A nanobody against a DUF5348 domain-containing protein

The target is a DUF5348 domain-containing protein from Paenibacillaceae, and the binder is a nanobody, the single variable domain of a heavy-chain antibody. Both are numbered sequentially along the chains shown, not by an antibody scheme.

Target sequence: MKSPKTTKATFILKYDNGIDRWGYPLDNEDWSKDYFHCGDVFLLKIGEQMLKCHIEMDNDWYIISGNQRFRLHPREHYEIIIL

Starting nanobody: QVQLQESGGGLVQAGGSLRLSCAASGSTSSILIMGWYRQAPGKEREFVAGINVYGNTNYADSVKGRFTISRDNDTVYLQMNSLKPEDTAVYYCAAYAESEVRGGIVKLYWGQGTQVTVSS

Structure prediction before any mutation:
Amino acid sequence: MKSPKTTKATFILKYDNGIDRWGYPLDNEDWSKDYFHCGDVFLLKIGEQMLKCHIEMDNDWYIISGNQRFRLHPREHYEIIIL
Amino acid sequence: QVQLQESGGGLVQAGGSLRLSCAASGSTSSILIMGWYRQAPGKEREFVAGINVYGNTNYADSVKGRFTISRDNDTVYLQMNSLKPEDTAVYYCAAYAESEVRGGIVKLYWGQGTQVTVSS
């Protein structure tokens, strides 16, 4: 059985309805002090691969990587690595 | 492709210090983050410390205040102070590097590991 992974190197990107921003919890109950702003860059984990992307807002929140654009769904959680 | 080579491991008494080095070679301009992980026998590999291209650092709670990560060009260092027997592990250098393929795919590369043993 392979040891699965690093602890604390990845975070869970979540939507905060109260302020209409995306961020990640530092602890069970605390959020990062710096919510993401348009243009912020992070790595998104998709399966065994990671994708360099940046977050933007145009009616909806989405991420951009290269020529591709993906909507972030407010109820979904995403595994990320902070740059 | 990125190759990583660690050095600086060894045997040290509790309370002592060691400095690990990790030299990156190959396509090093594509590296976004370098860091250290460790794995003790029978346990999961765990994150220790990381440093990104902007110099921002991140540490596991278990080492914060005792370990310091730094970078000089393509070499990353881990200064380990106030070592405890619980720090005994194989320490692996890791690098997250952007592939040459368009679309921003990032790959994770590992070194071979260096043994750190802290005796009581």
């Amino acid at each position: 059985m392979k040891s699965p992974k690093t602890t604390k190197a990845t975070f869970i990107l979540k939507y905060d309805n109260g302020i209409d921003r995306w961020g990640y919890p530092l602890d069970n109950e605390d959020w990062s002090k710096d919510y993401f702003h348009c243009g912020d860059v992070f790595l998104l984990k998709i399966g065994e691969q990671m994708l360099k992307c940046h977050i933007e807002m145009d009616n909806d929140w989405y991420i951009i990587s290269g020529n591709q654009r993906f909507r972030l769904h407010p109820r979904e959680h995403y595994e990320i690595i902070i740059l | 492709q990125v190759q990583l080579q660690e050095s600086g491991g060894g045997l040290v008494q509790a309370g002592g210090s060691l400095r690990l080095s990790c030299a990156a070679s190959g396509s090093t301009s594509s590296i976004l983050i370098m860091g250290w992980y460790r794995q003790a026998p029978g346990k999961e590999r765990e994150f220790v410390a990381g440093i990104n291209v902007y110099g921002n650092t991140n540490y596991a709670d278990s080492v914060k205040g005792r370990f310091t990560i730094s970078r000089d060009n393509d070499t990353v260092y881990l200064q380990m102070n106030s070592l405890k027997p619980e720090d005994t592990a194989v320490y692996y250098c890791a690098a997250y590097a952007e592939s040459e393929v368009r679309g921003g795919i990032v790959k994770l590369y590992w070194g071979q590991g260096t043994q750190v043993t802290v005796s009581s």

Every structure and every verdict on binding below was computed by structure prediction; nothing was measured.

The first step made a single mutation, R102D, in CDR3, the longest of the nanobody's three binding loops. Arg102 had no steady contact with the target. The mutant was a better predicted binder and became the best design so far. Asp102 made no steady contact either, so the interface does not explain the gain. The mutation swaps a positive charge for a negative one, but how that helped remains open.

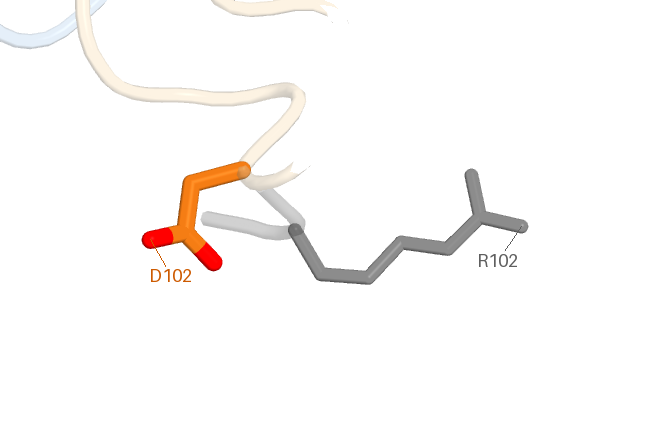
R102D in close-up, with the old side chain in gray and the new one in orange; no target residue, which would be blue, is close enough to be drawn. These views use one predicted model apiece and draw its polar contacts as dashes; the description keeps to bonds found in a majority of the models.

The second step combined Y96L + G104D + V106D, all in CDR3. Tyr96 lay against the target's Leu43, Met50 and Ile81. Gly104 shared a backbone-to-backbone hydrogen bond with Lys52, and Val106 shared another with Met50 while its side chain covered Leu43, Met50 and Lys52. The trio ranked far lower and was dropped. The prediction no longer placed the binder reliably, so there are no new contacts to read. One likely factor is the charge of Asp106, poorly suited to a greasy patch, though the three mutations cannot be separated.

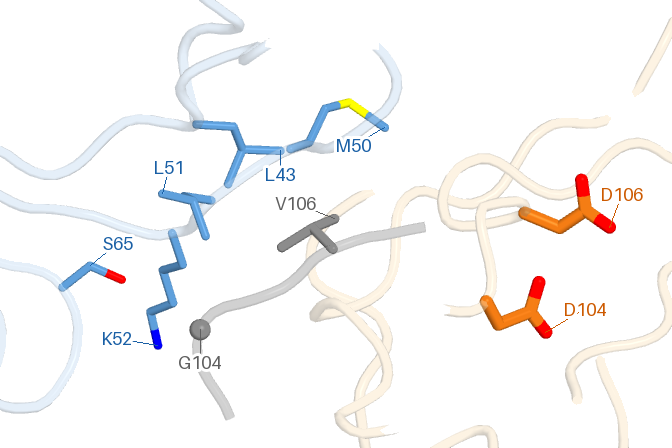
V106D and G104D laid onto the earlier design's pose, near the target's Leu43, Met50, Leu51, Lys52 and Ser65.

Next came N52F + I105G + L108I. Asn52, in CDR2, touched the target's Leu83 and used its side chain to hydrogen-bond that residue's backbone. In CDR3, Ile105 made light contact with Gln49, Met50 and Leu51, and Leu108 with Met50 alone. The predicted effect was strongly negative, and the best design so far stayed in place. Again the binder had no dependable placement. Phenylalanine is much bulkier than asparagine and may have fitted poorly beside Leu83, but the other two mutations could share the blame.

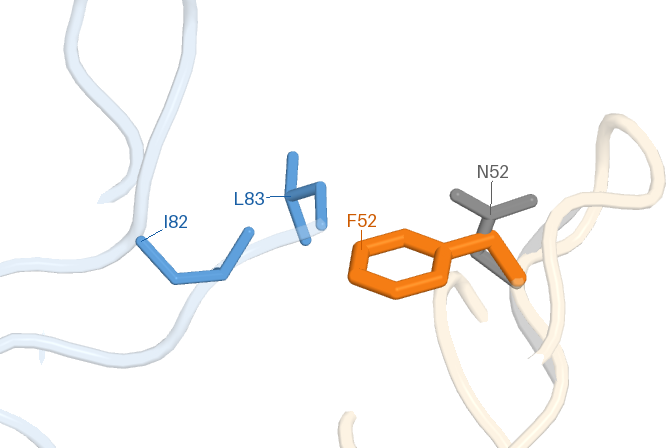
N52F laid onto the earlier design's pose, beside the target's Ile82 and Leu83.

The fourth step returned to two of those CDR3 positions with I105A + L108F. The residues being replaced were the same Ile105 and Leu108, with their light contacts along the target's Gln49, Met50 and Leu51. This pair was predicted to impair binding severely and was not kept. No trustworthy arrangement of the complex emerged. Alanine offers less greasy surface than isoleucine, which may have mattered, but the effect of L108F cannot be told apart from it.

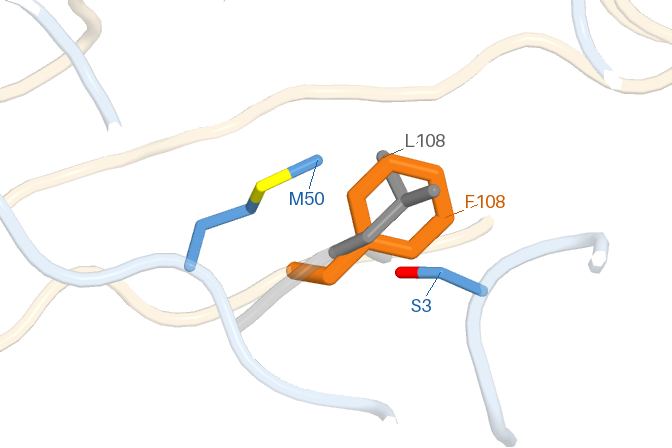
L108F in close-up, with the target's Ser3 and Met50.

The fifth step paired G104S + K107L. Gly104 held its backbone hydrogen bond with the target's Lys52, while Lys107 lightly touched Met50. The result was about level with the best design so far, which was retained. Ser104 kept the backbone bond, as might be expected of a small residue, and Leu107 made no steady contact. Lys107's light touch therefore seems to have counted for little, unless the two mutations offset each other.

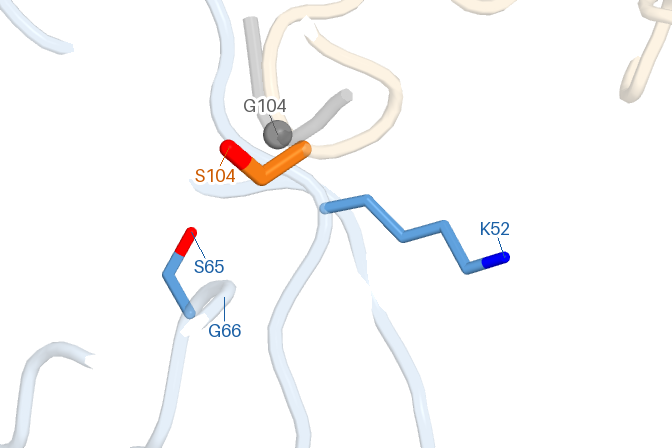
G104S in close-up, with the target's Lys52, Ser65 and Gly66.

The sixth step joined two CDR2 mutations to one in CDR3: N52S + N56V + G103R. Asn52 had its contact and side-chain hydrogen bond at Leu83; Asn56 and Gly103 had no steady contact with the target. The combination ranked far higher and became the best design so far. Ser52 still touched Leu83 without the hydrogen bond, and Val56 now lay against Leu83 too. Arg103 rested on Gly66, hydrogen-bonding its backbone and also bonding with Asn67. Elsewhere, Ile33 gained Ile81, Tyr54 gained Leu83 and Val106 gained Leu51. A greasier surface around Leu83 and a long polar arm toward Gly66 and Asn67 plausibly both helped, but their shares are unknown.

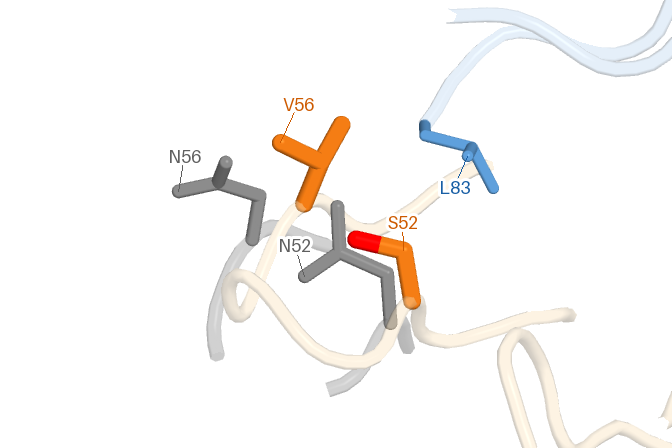
N52S and N56V in close-up, beside the target's Leu83.

On this new background, the seventh step tried Y54W + Y96L. Tyr54, in CDR2, lay against the target's Leu83, and Tyr96 covered Leu43, Met50 and Ile81. The double mutant was a poorer predicted binder, by a plain margin, and was set aside. Trp54 kept Leu83, but Leu96 had only light contact with Leu43 and Ile81 and none with Met50, and Ile33 lost Ile81. Leucine lacks tyrosine's broad ring, so it probably covers this patch less well.

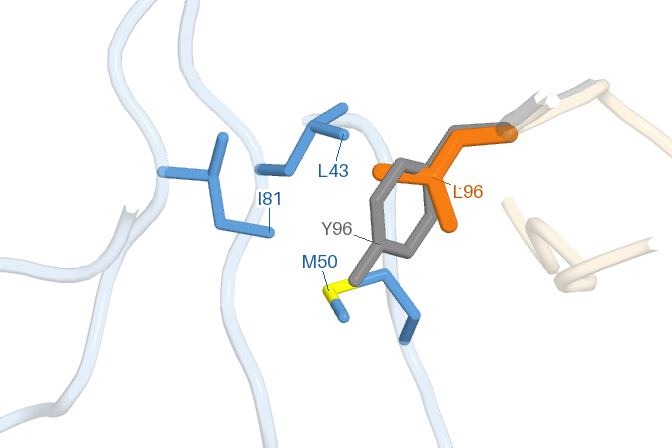
Y96L in close-up, with the target's Leu43, Met50 and Ile81.

The eighth step was L32F + E98Q + I105T. Leu32, in CDR1, lay along the target's Lys52, and Glu98, in CDR3, formed a salt bridge with the same lysine. Ile105 had its light contacts with Gln49, Met50 and Leu51. Predicted binding fell sharply, and the previous best remained. The model gave no reliable pose. Glutamine has no charge to pair with Lys52, which is a reasonable suspect, though not an isolated one.

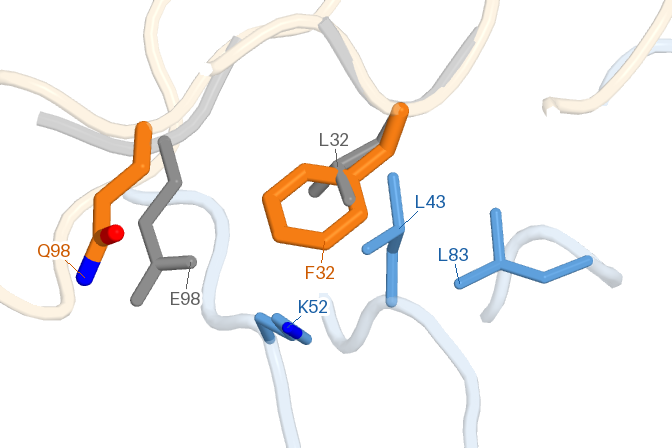
L32F and E98Q laid onto the earlier design's pose, near the target's Leu43, Lys52 and Leu83.

A single mutation followed, V53I in CDR2. Val53 had no steady contact with the target. The predicted effect was close to nil, and the best design so far was unchanged. Ile53 also stayed clear of steady contact. The two side chains are both greasy and differ by one carbon, so a small effect is unsurprising.

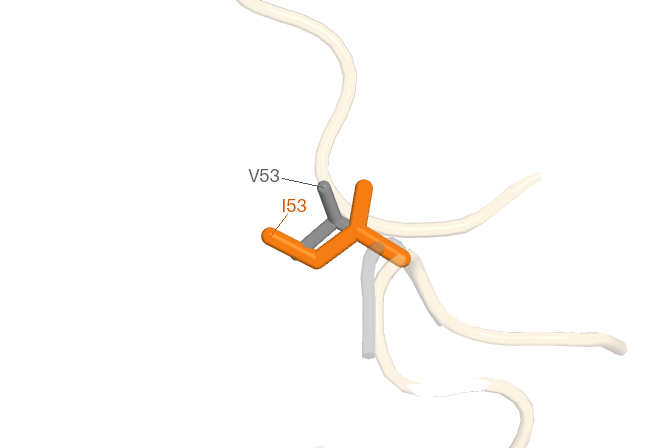
V53I in close-up; no target residue is close enough to be drawn.

The tenth step combined Y54L + G104N + I105T. Tyr54 lay on the target's Leu83, Gly104 held the backbone bond with Lys52, and Ile105 lightly touched Gln49, Met50 and Leu51. The trio ranked far lower and was rejected. Individually the new residues looked serviceable: Leu54 kept Leu83, Thr105 kept its light touches, and Asn104 kept the backbone bond while its side chain added one to the backbone of Gly66. Yet the whole binder shifted, and Arg103 lost its packing against Gly66, as Val106 did against Leu51 and Lys52. Asparagine's extra bulk at 104 may have disturbed its neighbours, but the contacts do not settle which mutation was responsible.

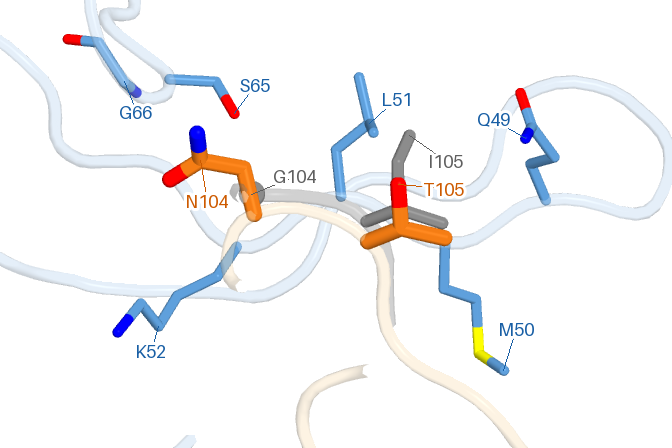
G104N and I105T in close-up, with the target's Gln49, Met50, Leu51, Lys52, Ser65 and Gly66.

The eleventh step touched all three loops with L32F + S52R + I105P. Leu32 lay along the target's Lys52, Ser52 sat against Leu83, and Ile105 brushed Gln49, Met50 and Leu51. Binding was predicted to be much impaired, and the mutations were discarded. No pose could be trusted. Arginine is far larger than serine and carries a charge, an awkward match for greasy Leu83; proline's rigidity may also have disturbed CDR3.

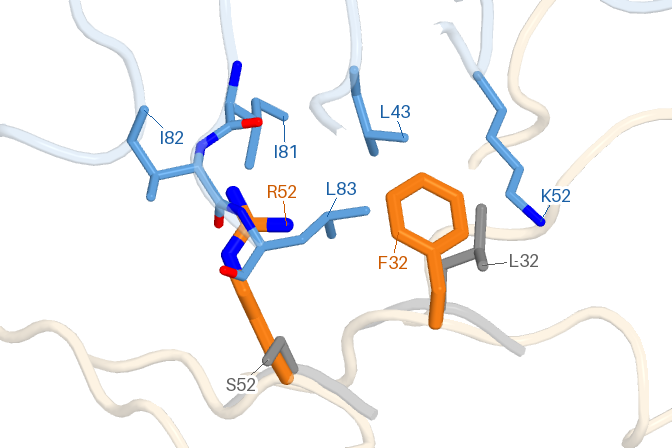
L32F and S52R laid onto the earlier design's pose, near the target's Leu43, Lys52, Ile81, Ile82 and Leu83.

The twelfth step was I33L + E98P + V106I. Ile33, in CDR1, touched the target's Ile81 and Leu83; Glu98 paired with Lys52; and Val106 covered Leu43, Met50, Leu51 and Lys52 while keeping its backbone bond with Met50. This was a far poorer predicted binder, so the earlier design stood. Leu33 kept only Leu83, Pro98 touched nothing steadily, and Ile106 kept everything but Leu51. The pose shifted, costing Gly104's backbone bond and Arg103's packing on Gly66, although Ile105 settled on Gln49. Loss of the charge pair with Lys52 is the clearest likely cause, but not a proven one.

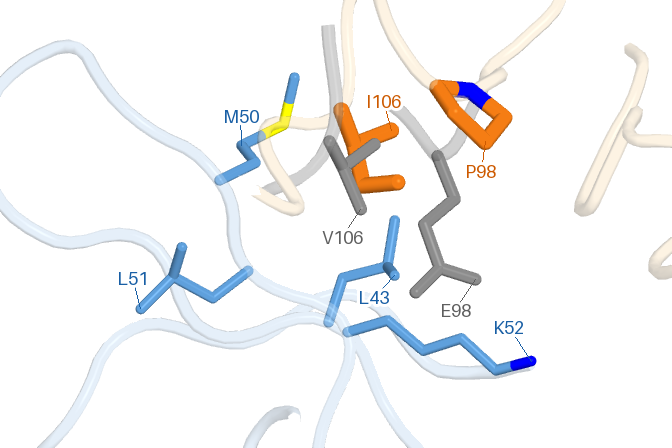
V106I and E98P in close-up, with the target's Leu43, Met50, Leu51 and Lys52.

The thirteenth step paired L32R + Y96T. Leu32 lay along the target's Lys52, and Tyr96 covered Leu43, Met50 and Ile81. The predicted effect was strongly negative, and neither mutation was carried forward. The complex could not be placed with confidence. Arg32 would bring a positive charge toward a positively charged lysine, while Thr96 gives up an aromatic ring; either could have contributed.

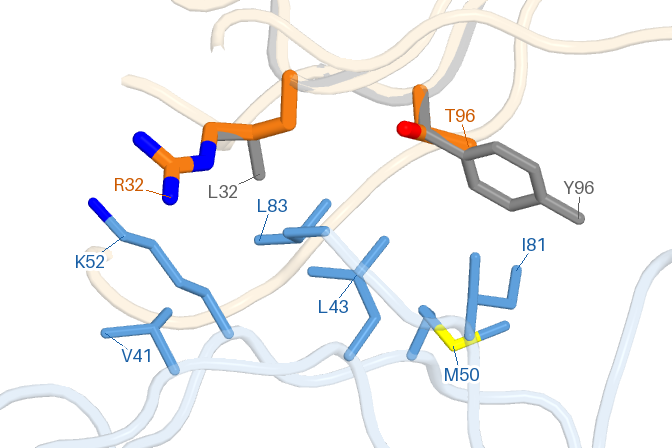
L32R and Y96T laid onto the earlier design's pose, near the target's Val41, Leu43, Met50, Lys52, Ile81 and Leu83.

The fourteenth step combined I33Y + N58T. Ile33 rested on the target's Ile81 and Leu83, and Asn58, in CDR2, used its side chain to hydrogen-bond the backbone of Lys8. The pair was predicted to improve binding, by a plain margin, and became the best design so far. Tyr33 kept both contacts, while Thr58 gave up the bond to Lys8 and lay against Phe11. The framework residue Phe47 gained a backbone-to-backbone hydrogen bond with Thr7. Tyrosine's larger surface and threonine's methyl group both suit greasy neighbours, though their effects were not separated.

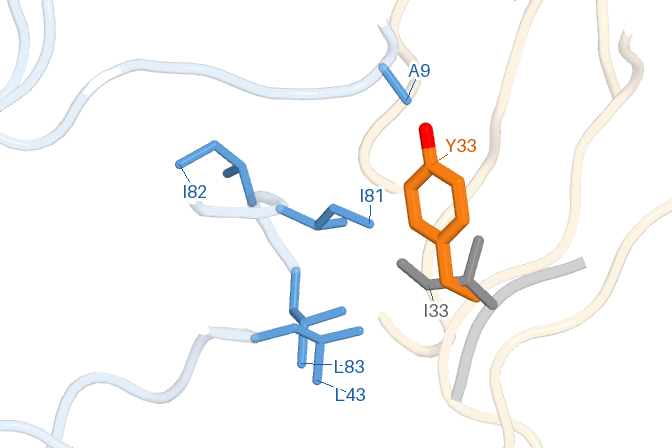
I33Y in close-up, with the target's Ala9, Leu43, Ile81, Ile82 and Leu83.

The fifteenth step tried L32F + S52K + Y54R. Leu32 touched the target's Lys52, and both Ser52 and Tyr54 sat on Leu83. The trio ranked far lower and was not adopted. Phe32 actually reached more of the target, covering Leu43, Lys52 and Leu83, but Lys52 of the binder only grazed Leu83 and Arg54 had no steady contact. The pose shifted: the binder's Tyr37, Arg45 and Tyr96 gained Lys8, Pro4 and Leu83 respectively, while Tyr33 lost Ile81 and Phe47 lost its bond with Thr7 and its packing on Ala9. Two charged side chains are probably a poor exchange beside Leu83.

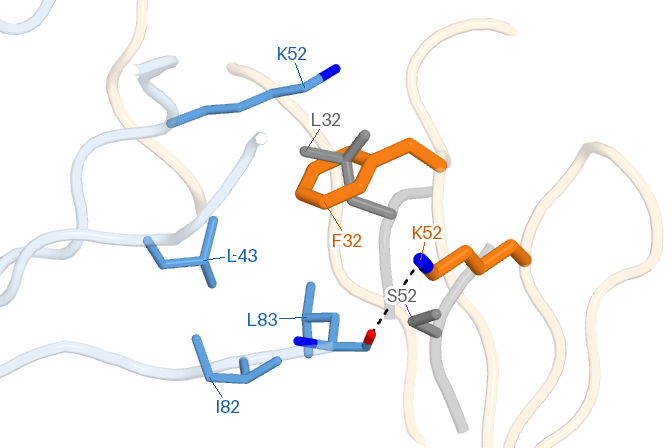
L32F and S52K in close-up, with the target's Leu43, Lys52, Ile82 and Leu83.

The sixteenth step was L32V + S52L + G104F. The old residues touched the target's Lys52, Leu83 and, through Gly104's backbone bond, Lys52 again. Predicted binding was far poorer, leaving the best design so far in place. There was no reliable pose to interpret. Phenylalanine is very large for a position held by glycine, which may be part of the reason.

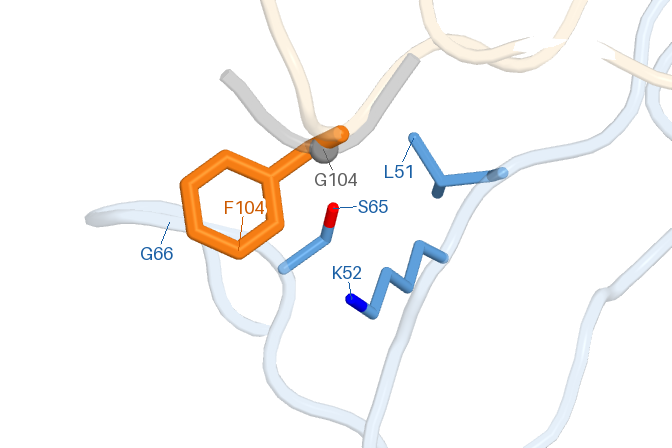
G104F in close-up, with the target's Leu51, Lys52, Ser65 and Gly66.

The seventeenth step tested G104S alone, at the position whose backbone bonds with the target's Lys52. It ranked about the same, and the existing design was kept. Ser104 preserved the bond, although Val106 lost its contact with Leu51. Serine is small enough that its side chain probably interferes little here.

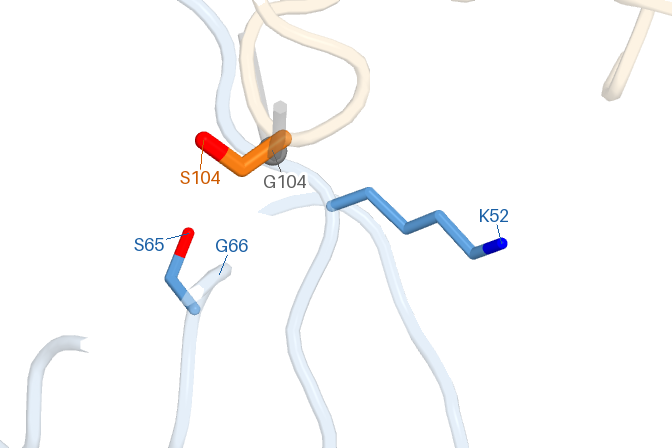
G104S in close-up, with the target's Lys52, Ser65 and Gly66.

The eighteenth step joined T58S + V106L. Thr58 lay on the target's Phe11, and Val106 covered Leu43, Met50, Leu51 and Lys52 and held its backbone bond with Met50. The pair was a far poorer predicted binder and was dropped. Leu106 kept every one of those contacts, but Ser58 had none that was steady. Tyr33 also lost Leu83 and Tyr96 lost Leu43, while Phe47 touched Thr7. Serine lacks threonine's methyl group, which may explain the loss at Phe11, but hardly a drop of this size.

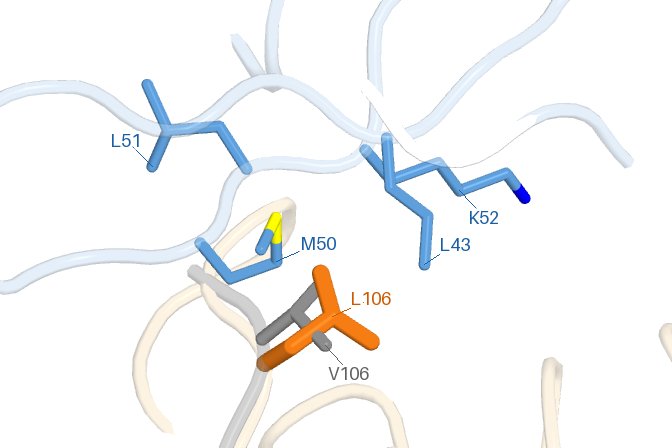
V106L in close-up, with the target's Leu43, Met50, Leu51 and Lys52.

The best design overall was therefore the one from the fourteenth step, carrying R102D + N52S + N56V + G103R + I33Y + N58T. It ranked far higher than the starting nanobody, and its predicted interface was confident.

Final nanobody: QVQLQESGGGLVQAGGSLRLSCAASGSTSSILYMGWYRQAPGKEREFVAGISVYGVTTYADSVKGRFTISRDNDTVYLQMNSLKPEDTAVYYCAAYAESEVDRGIVKLYWGQGTQVTVSS

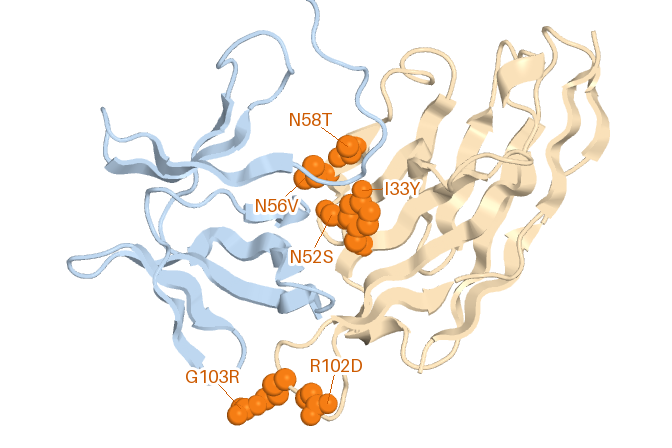
The whole final complex, with the target in pale blue, the binder in pale orange and the side chains that differ from the start as orange spheres.

Taken together, the predictions favor a binder that covers the target's greasy surface of Leu43, Met50, Ile81 and Leu83 and also satisfies Lys52. In CDR3, position 96 wants a broad aromatic such as tyrosine; leucine and threonine both appeared in poorer designs. Position 106 seems best left as valine, since aspartate, isoleucine and leucine all came with large losses, though never alone. Position 98 should keep a negative charge for Lys52, and position 104 should stay small: serine was tolerated by itself, whereas aspartate, asparagine and phenylalanine appeared only in much poorer combinations. Isoleucine at 105 and leucine at 108 are also safer kept, despite their light contacts.

Around Leu83, the predictions favor tyrosine at 33, serine at 52, tyrosine at 54 and valine at 56. Large or charged residues at 52, and arginine at 54, are best avoided. Leucine at 32 is the prudent choice beside Lys52, as every design that replaced it did far worse, always with other changes. At the edges, threonine at 58 suits Phe11, and arginine at 103 can reach Gly66 and Asn67. Finally, the gain from R102D, the clearest single-mutation result, came without any steady contact, a reminder that an interface does not explain everything a prediction rewards.